# Reading a nanobody interface with PqqD

The target is coenzyme PQQ synthesis protein D (PqqD) from Actinomycetes: MSLRISDSIIWQETGDGISLYHTETGDFHSLNETGSKIWELVASEGEREKIITRLAEEFAGDNALVTVHIMRDVDRFLASMVEQGLLEE

The starting nanobody is: EVQLVESGGGLVQPGGSLTLSCAASGFTFSTYAMAWYRQAPGKKRELVAGITPSGTTLYMDSVKGRFTISRDNAKNSVYLQMNSLRAEDTAVYYCAAIDDDDDLNYEPKDYWGQGTLVTVSS

The site is mostly helical. Target Leu65, Val68 and Met71 offer a hydrophobic surface, accompanied by acidic Glu49 and Asp75 and basic Arg72 and Arg76. The nanobody meets it with all three binding loops (CDR1, CDR2 and CDR3) and part of its framework.

All structures and binding effects here are calculated and await experimental testing. Each mutant is compared with the template, the best design so far. Numbering is sequential along each chain, and residues belong to the binder unless marked as the target's.

## Mutant 1

What happens when G50E, T52E and D100E are combined?

They are predicted to impair binding greatly. In the template, CDR2 Thr52 rests against target Met71 and hydrogen-bonds to target Asp75, while Gly50 and CDR3 Asp100 only graze the surface. Glutamate at 52 could repel that aspartate, but the mutant has no reliable pose in which to check this.

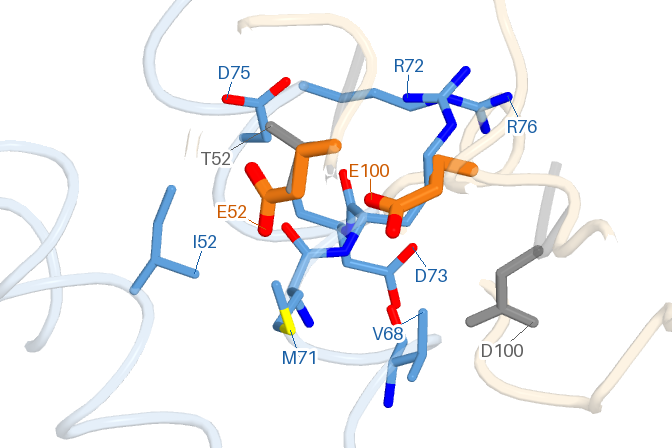
T52E and D100E are overlaid on the template's pose near target Met71, Asp75 and Arg76, with old side chains gray, new ones orange and target residues blue. Throughout, dashed lines are the polar contacts of just the one model drawn; the text counts only contacts that most of the models share.

## Mutant 2

How does the nanobody fare with Y32T, G50W and S54Y?

The predicted effect is strongly negative. CDR1 Tyr32 has no lasting contact to lose, but Gly50 lies beside target Met71 and Ser54 hydrogen-bonds to target Asp75. Two aromatic rings may crowd CDR2, although their placement is uncertain.

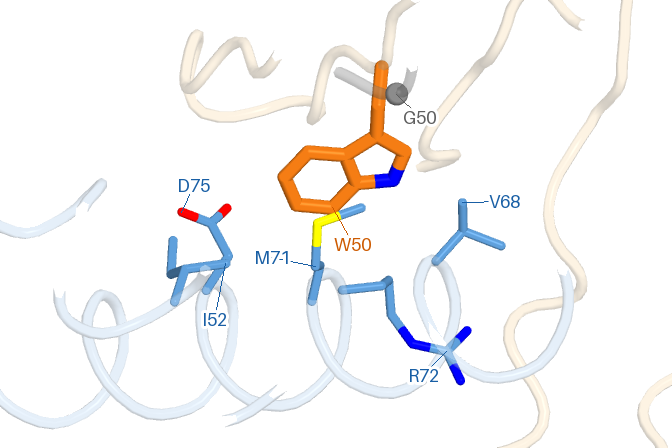
G50W is shown with target Val68, Met71 and Arg72.

## Mutant 3

What do the aliphatic replacements A35I, G50L and S54L do?

They are disfavored by the calculation. CDR1 Ala35 already touches target Val68, so larger side chains here or at 50 may not fit. Leucine also lacks the hydroxyl that Ser54 offers target Asp75. No dependable pose emerges to separate these possibilities.

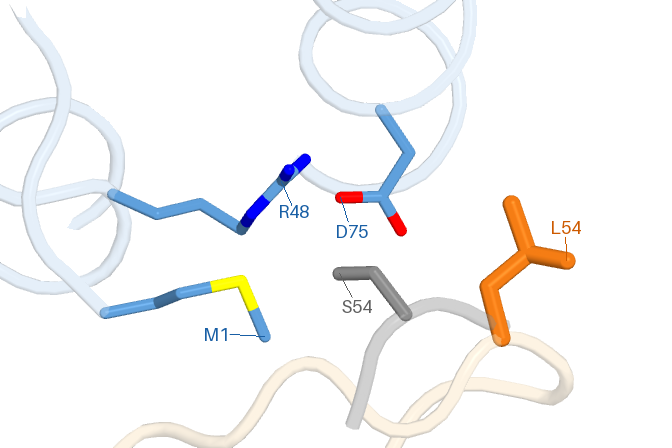
S54L appears with target Arg48 and Asp75.

## Mutant 4

How does CDR2 respond to T52S and S54E?

This mutant is strongly disfavored. Both original residues hydrogen-bond to target Asp75. Serine keeps a hydroxyl at 52 but loses a methyl group, while glutamate at 54 brings negative charge toward the target's carboxylate. Repulsion is plausible, though the new contacts are unresolved.

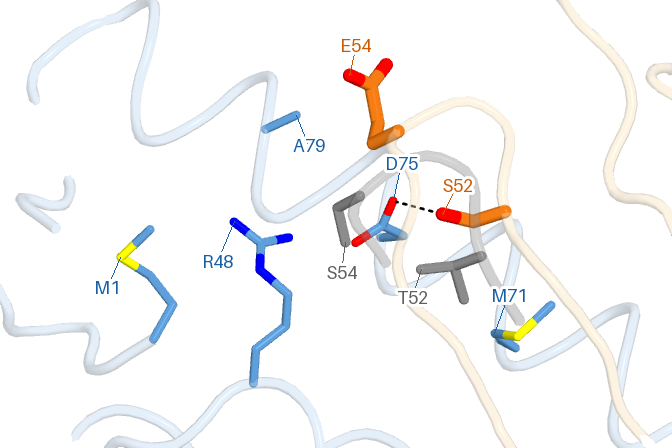
T52S and S54E are drawn with target Arg48, Met71 and Asp75.

## Mutant 5

What follows from T31Y, Y32E, G50M and T57R?

A large loss of binding is predicted. The two CDR1 positions have little contact in the template, whereas CDR2 Thr57 hydrogen-bonds to target Glu49. Arginine could in principle pair with that acid, but no trustworthy pose supports it. Crowding by methionine near target Met71 is one possible cause.

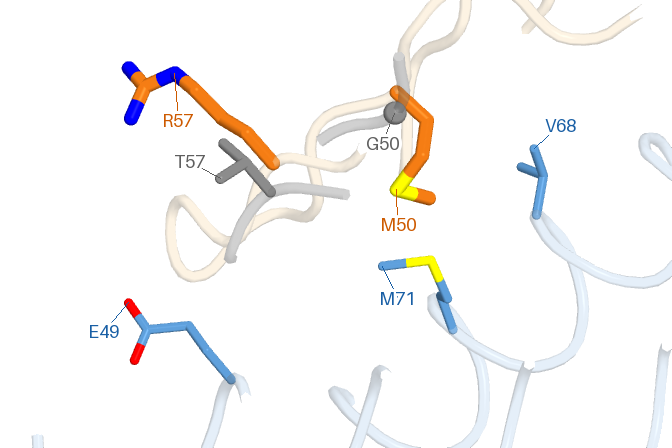
G50M and T57R are shown with target Glu49, Val68 and Met71.

## Mutant 6

Which way do S54N and D100F move the prediction?

The effect is negative, by a wide margin. Ser54 bonds to target Asp75, and Asp100 lightly touches target Arg76. Asparagine can still donate a hydrogen bond, whereas phenylalanine removes an acid beside a basic patch. That makes D100F the likelier culprit, an inference made without a settled pose.

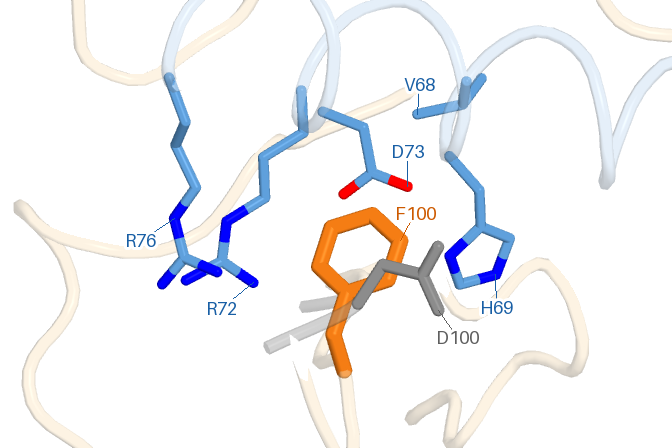
D100F appears with target His69, Arg72 and Arg76.

## Mutant 7

What is the effect of T56Y and L58F in CDR2?

The pair is predicted to impair binding severely. Thr56 sits against target Glu49 and Ile52, and Leu58 against target Thr53 and Met71. Rigid rings may be too bulky for these occupied spaces, though the calculation cannot place the mutant reliably.

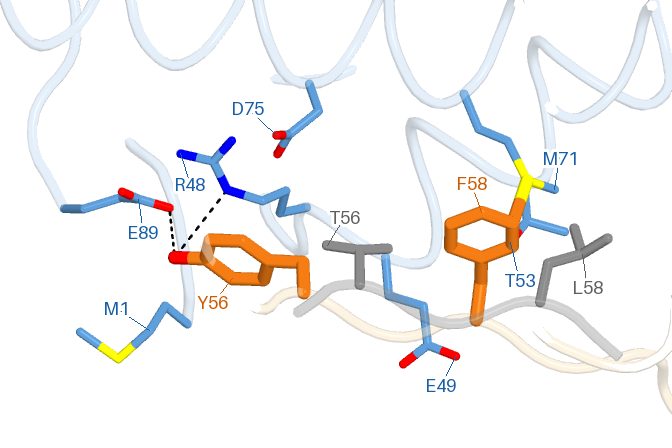
T56Y and L58F are drawn with target Glu49, Thr53 and Met71.

## Mutant 8

How do the basic replacements T57R, D100K and D101R fare?

The calculation heavily disfavors them. In the template, Thr57 bonds to target Glu49, and CDR3 Asp101 forms a salt bridge with target Arg76, with Asp100 nearby. The new geometry is uncertain, but reversing both CDR3 charges probably turns attraction into repulsion.

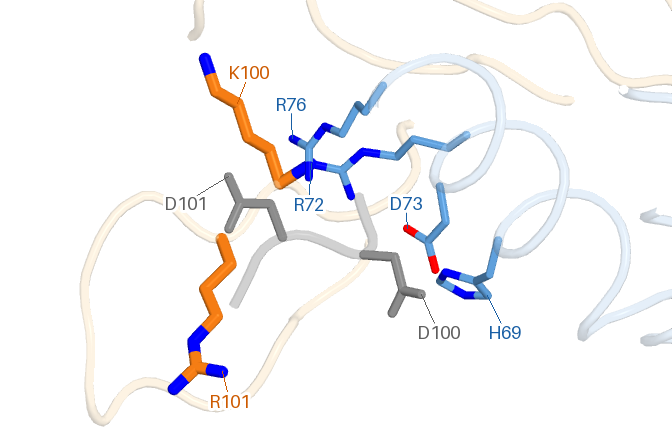
D100K and D101R are shown with target Arg72, Asp73 and Arg76.

## Mutant 9

What comes of T57S, I98V and P108L?

The predicted effect is negative. CDR3 Ile98 lies against target Val68 and His69, Thr57 reaches target Glu49, and Pro108 has no regular partner. Shortening residue 98 could loosen the packing, and removing proline could alter CDR3's shape. Without a clear pose, the cause stays open.

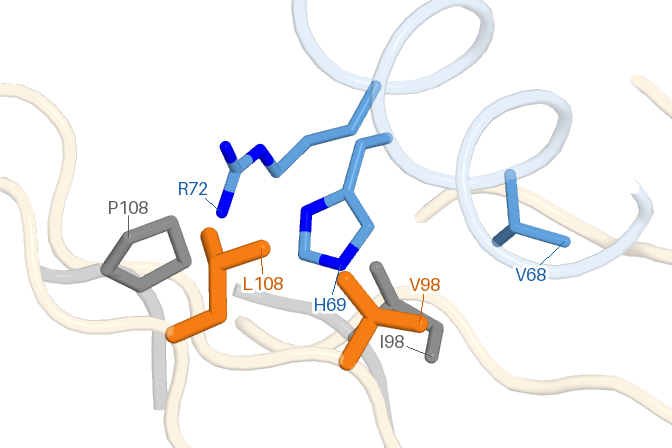
I98V and P108L appear with target Val68, His69 and Arg72.

## Mutant 10

How is binding expected to change with A33D and D101W?

They are predicted to impair it sharply. CDR1 Ala33 nestles against target Arg72, and Asp101 pairs with target Arg76. Aspartate at 33 might complement arginine, but burying a charge can be costly, and tryptophan cannot keep the salt bridge. Neither new side chain can be located with confidence.

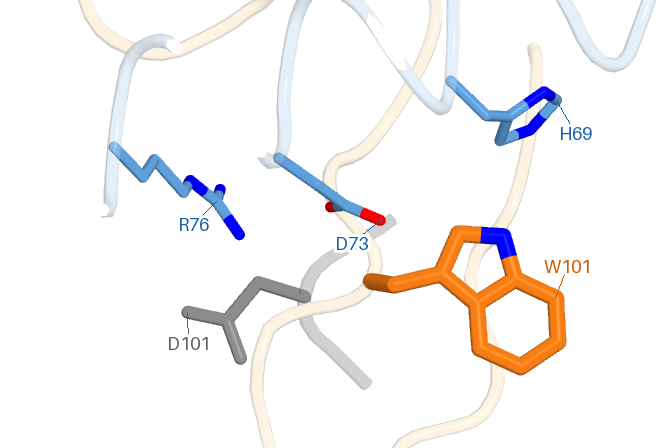
D101W is overlaid on the template's pose near target His69, Asp73 and Arg76.

## Mutant 11

What does the calculation make of T52H, T56S and D100L?

It strongly disfavors the mutant. Histidine may not reproduce the compact fit of Thr52 against target Met71 and Asp75. Serine at 56 offers less surface to target Glu49 and Ile52, and leucine removes a charge near target Arg76. These remain inferences, since no firm binding arrangement is found.

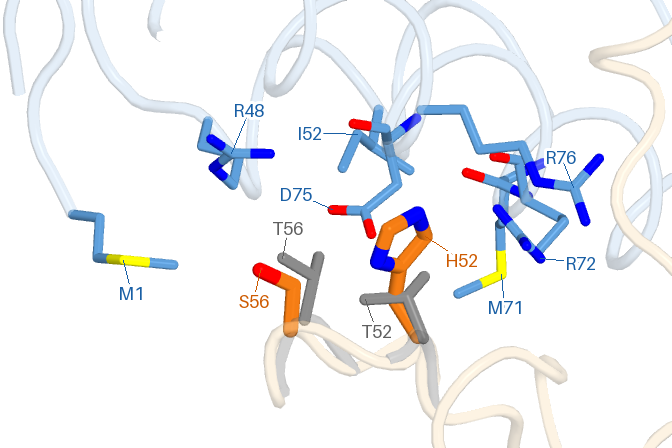
T52H and T56S are overlaid on the template's pose near target Ile52, Met71 and Asp75.

## Mutant 12

What happens with A33V, I98H and D99E?

They are predicted to improve binding, and this mutant becomes the template. Val33 keeps alanine's contact with target Arg72 and also reaches target Val68. His98 stays against target Val68 but gives up target His69. Glu99 makes a backbone hydrogen bond with target Arg72, where Asp99 has no stable contact.

Elsewhere, Leu58 gains target Ile52, Ala35 loses target Val68, and Tyr37 loses its packing and hydrogen bond with target Ala64. A closer fit around target Arg72 may outweigh those losses, but no single replacement can take the credit.

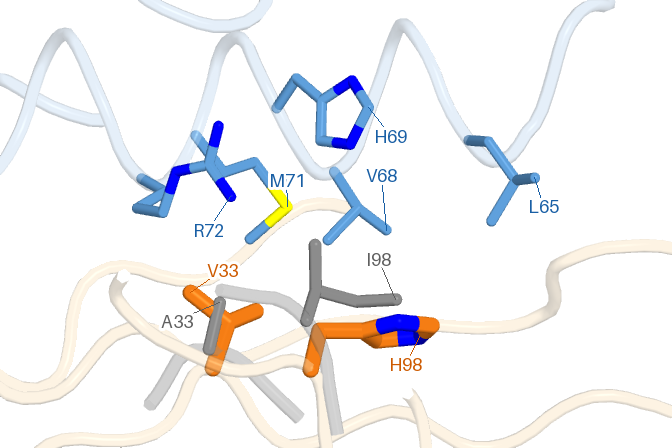
A33V and I98H are shown with target Val68, His69 and Arg72.

## Mutant 13

How does CDR3 respond to H98L, D100N and D101N?

The predicted effect is large and negative. In this template, His98 touches target Val68, while Asp100 leans on target Arg72 and forms a salt bridge with target Arg76. Asp101 only brushes those arginines. Asparagine preserves size but removes charge, so losing the Asp100 bridge is a reasonable explanation. Leu98 may also contribute, and the mutant's pose is unresolved.

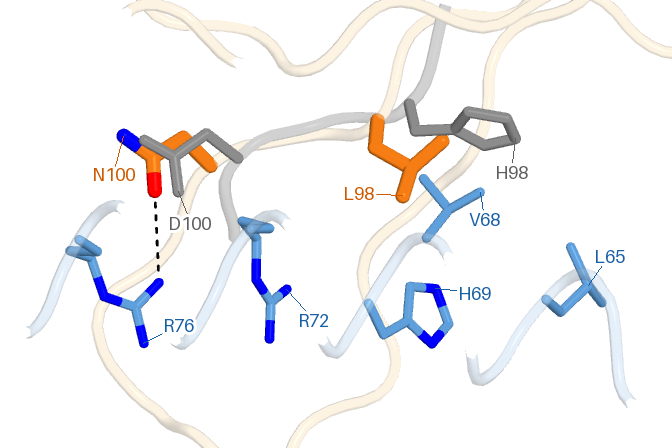
H98L and D100N appear with target Val68, Arg72 and Arg76.

## Mutant 14

What results from T56G, T57N and D100E?

The combination is strongly disfavored. Glycine removes the Thr56 side chain from a position touching target Arg48, Glu49 and Ile52, while Thr57 now has only a glancing contact to lose. Glutamate keeps the charge at 100 but may be too long for the same bridge to target Arg76. No convincing pose shows which matters more.

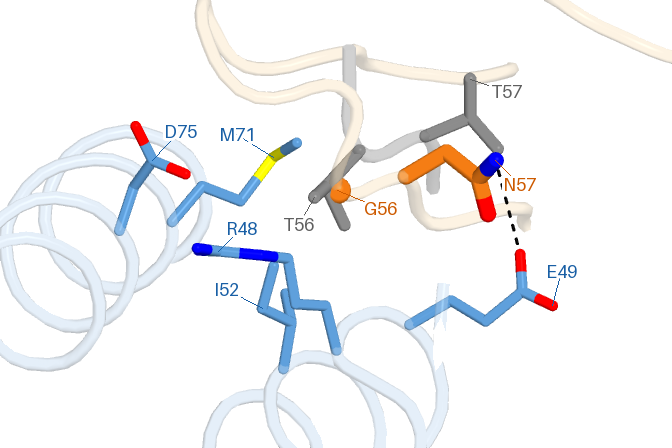
T56G and T57N are drawn with target Arg48, Glu49 and Ile52.

## Mutant 15

Which way do S54T and L104D move the prediction?

The effect is positive, and both replacements enter the template. Thr54 retains serine's hydrogen bonding to target Asp75, including a backbone bond, and adds packing against it, plausibly through the extra methyl group. Leu58 also picks up target Thr67. CDR3 position 104 has no persistent contact before or after, so the contacts cannot explain any part it plays.

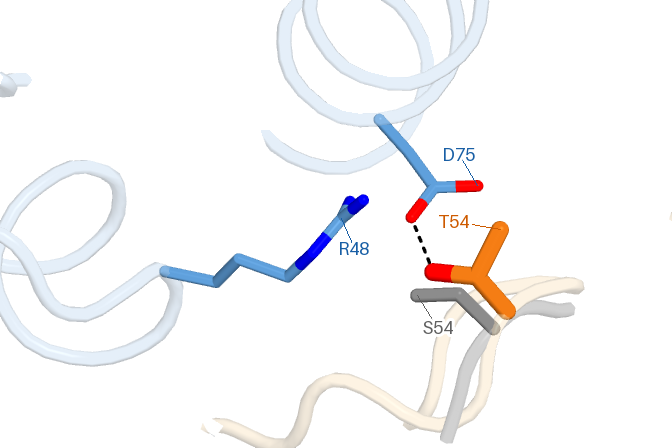
S54T is shown with target Arg48 and Asp75.

## Mutant 16

How does the nanobody fare with T31N, P53V, T54N and D101V?

The mutant is favored by the calculation, and all four replacements are kept. Asp101 has no consistent partner in the template, whereas Val101 makes a backbone hydrogen bond with target Arg76. Asn54 still hydrogen-bonds to target Asp75, though without threonine's packing or backbone bond. Val53 loses proline's faint touch on that aspartate, and position 31 remains without a stable contact.

Meanwhile, Thr56 gains a hydrogen bond to target Asp75, and framework Leu47 gains packing against target Val68. Val33, Thr56 and Leu58 lose contact with target Met71, Ile52 and Thr67, respectively. The benefit may come from the loops settling differently and cannot be assigned to one replacement.

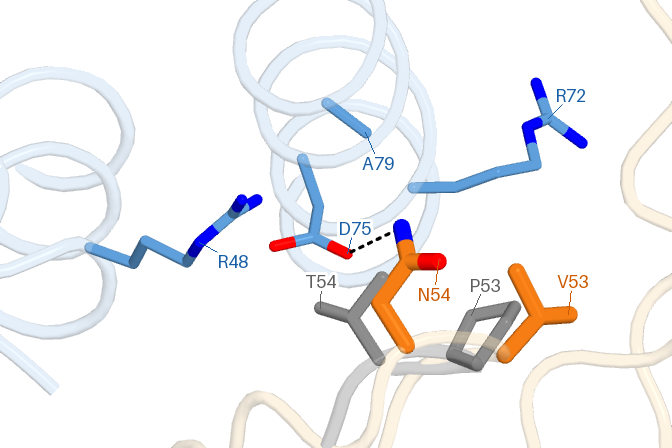
T54N and P53V appear with target Arg48, Arg72 and Asp75.

## What the predictions favor against PqqD

Mutant 16 is the best design overall and is predicted to bind far better than the starting nanobody, with moderate confidence in its interface. It carries T31N, A33V, P53V, S54N, I98H, D99E, D101V and L104D.

Its sequence is: EVQLVESGGGLVQPGGSLTLSCAASGFTFSNYVMAWYRQAPGKKRELVAGITVNGTTLYMDSVKGRFTISRDNAKNSVYLQMNSLRAEDTAVYYCAAHEDVDDDNYEPKDYWGQGTLVTVSS

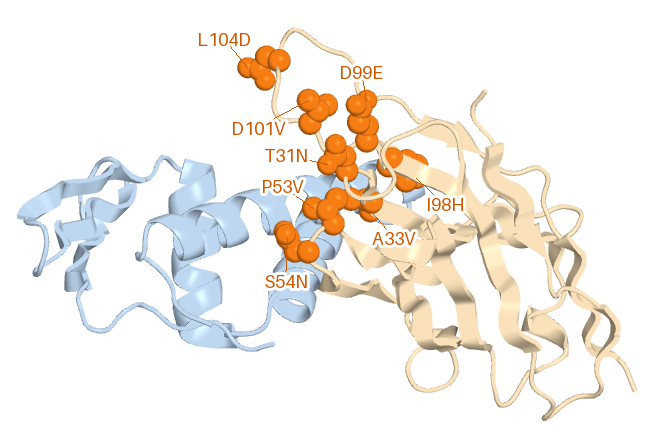
The whole complex shows the target in pale blue and the binder in pale orange, with side chains changed from the start as orange spheres.

Every mutant combines replacements, so preferences at individual positions are inferred. Around target Asp75, the predictions favor compact, neutral hydrogen-bond donors: Thr52, Thr56, and asparagine or threonine at 54. Asn54 occurs in both a disfavored and a favored mutant, so its context matters.

At target Arg72 and Arg76, they favor a small hydrophobic Val33 and an acidic CDR3. Asp100 and Asp102 form salt bridges with target Arg76, while Glu99 and Val101 contribute backbone hydrogen bonds, so position 101 need not be charged. Tyr37, Leu47, Leu58 and His98 supply ring and aliphatic packing across target Ala64, Val68, Met71 and Ile52.

The predictions argue against combinations that enlarge Gly50, replace Thr52 or Asp100, put large aromatic rings at 54, 56 or 58, or bring like charges toward target Asp75 or Arg76.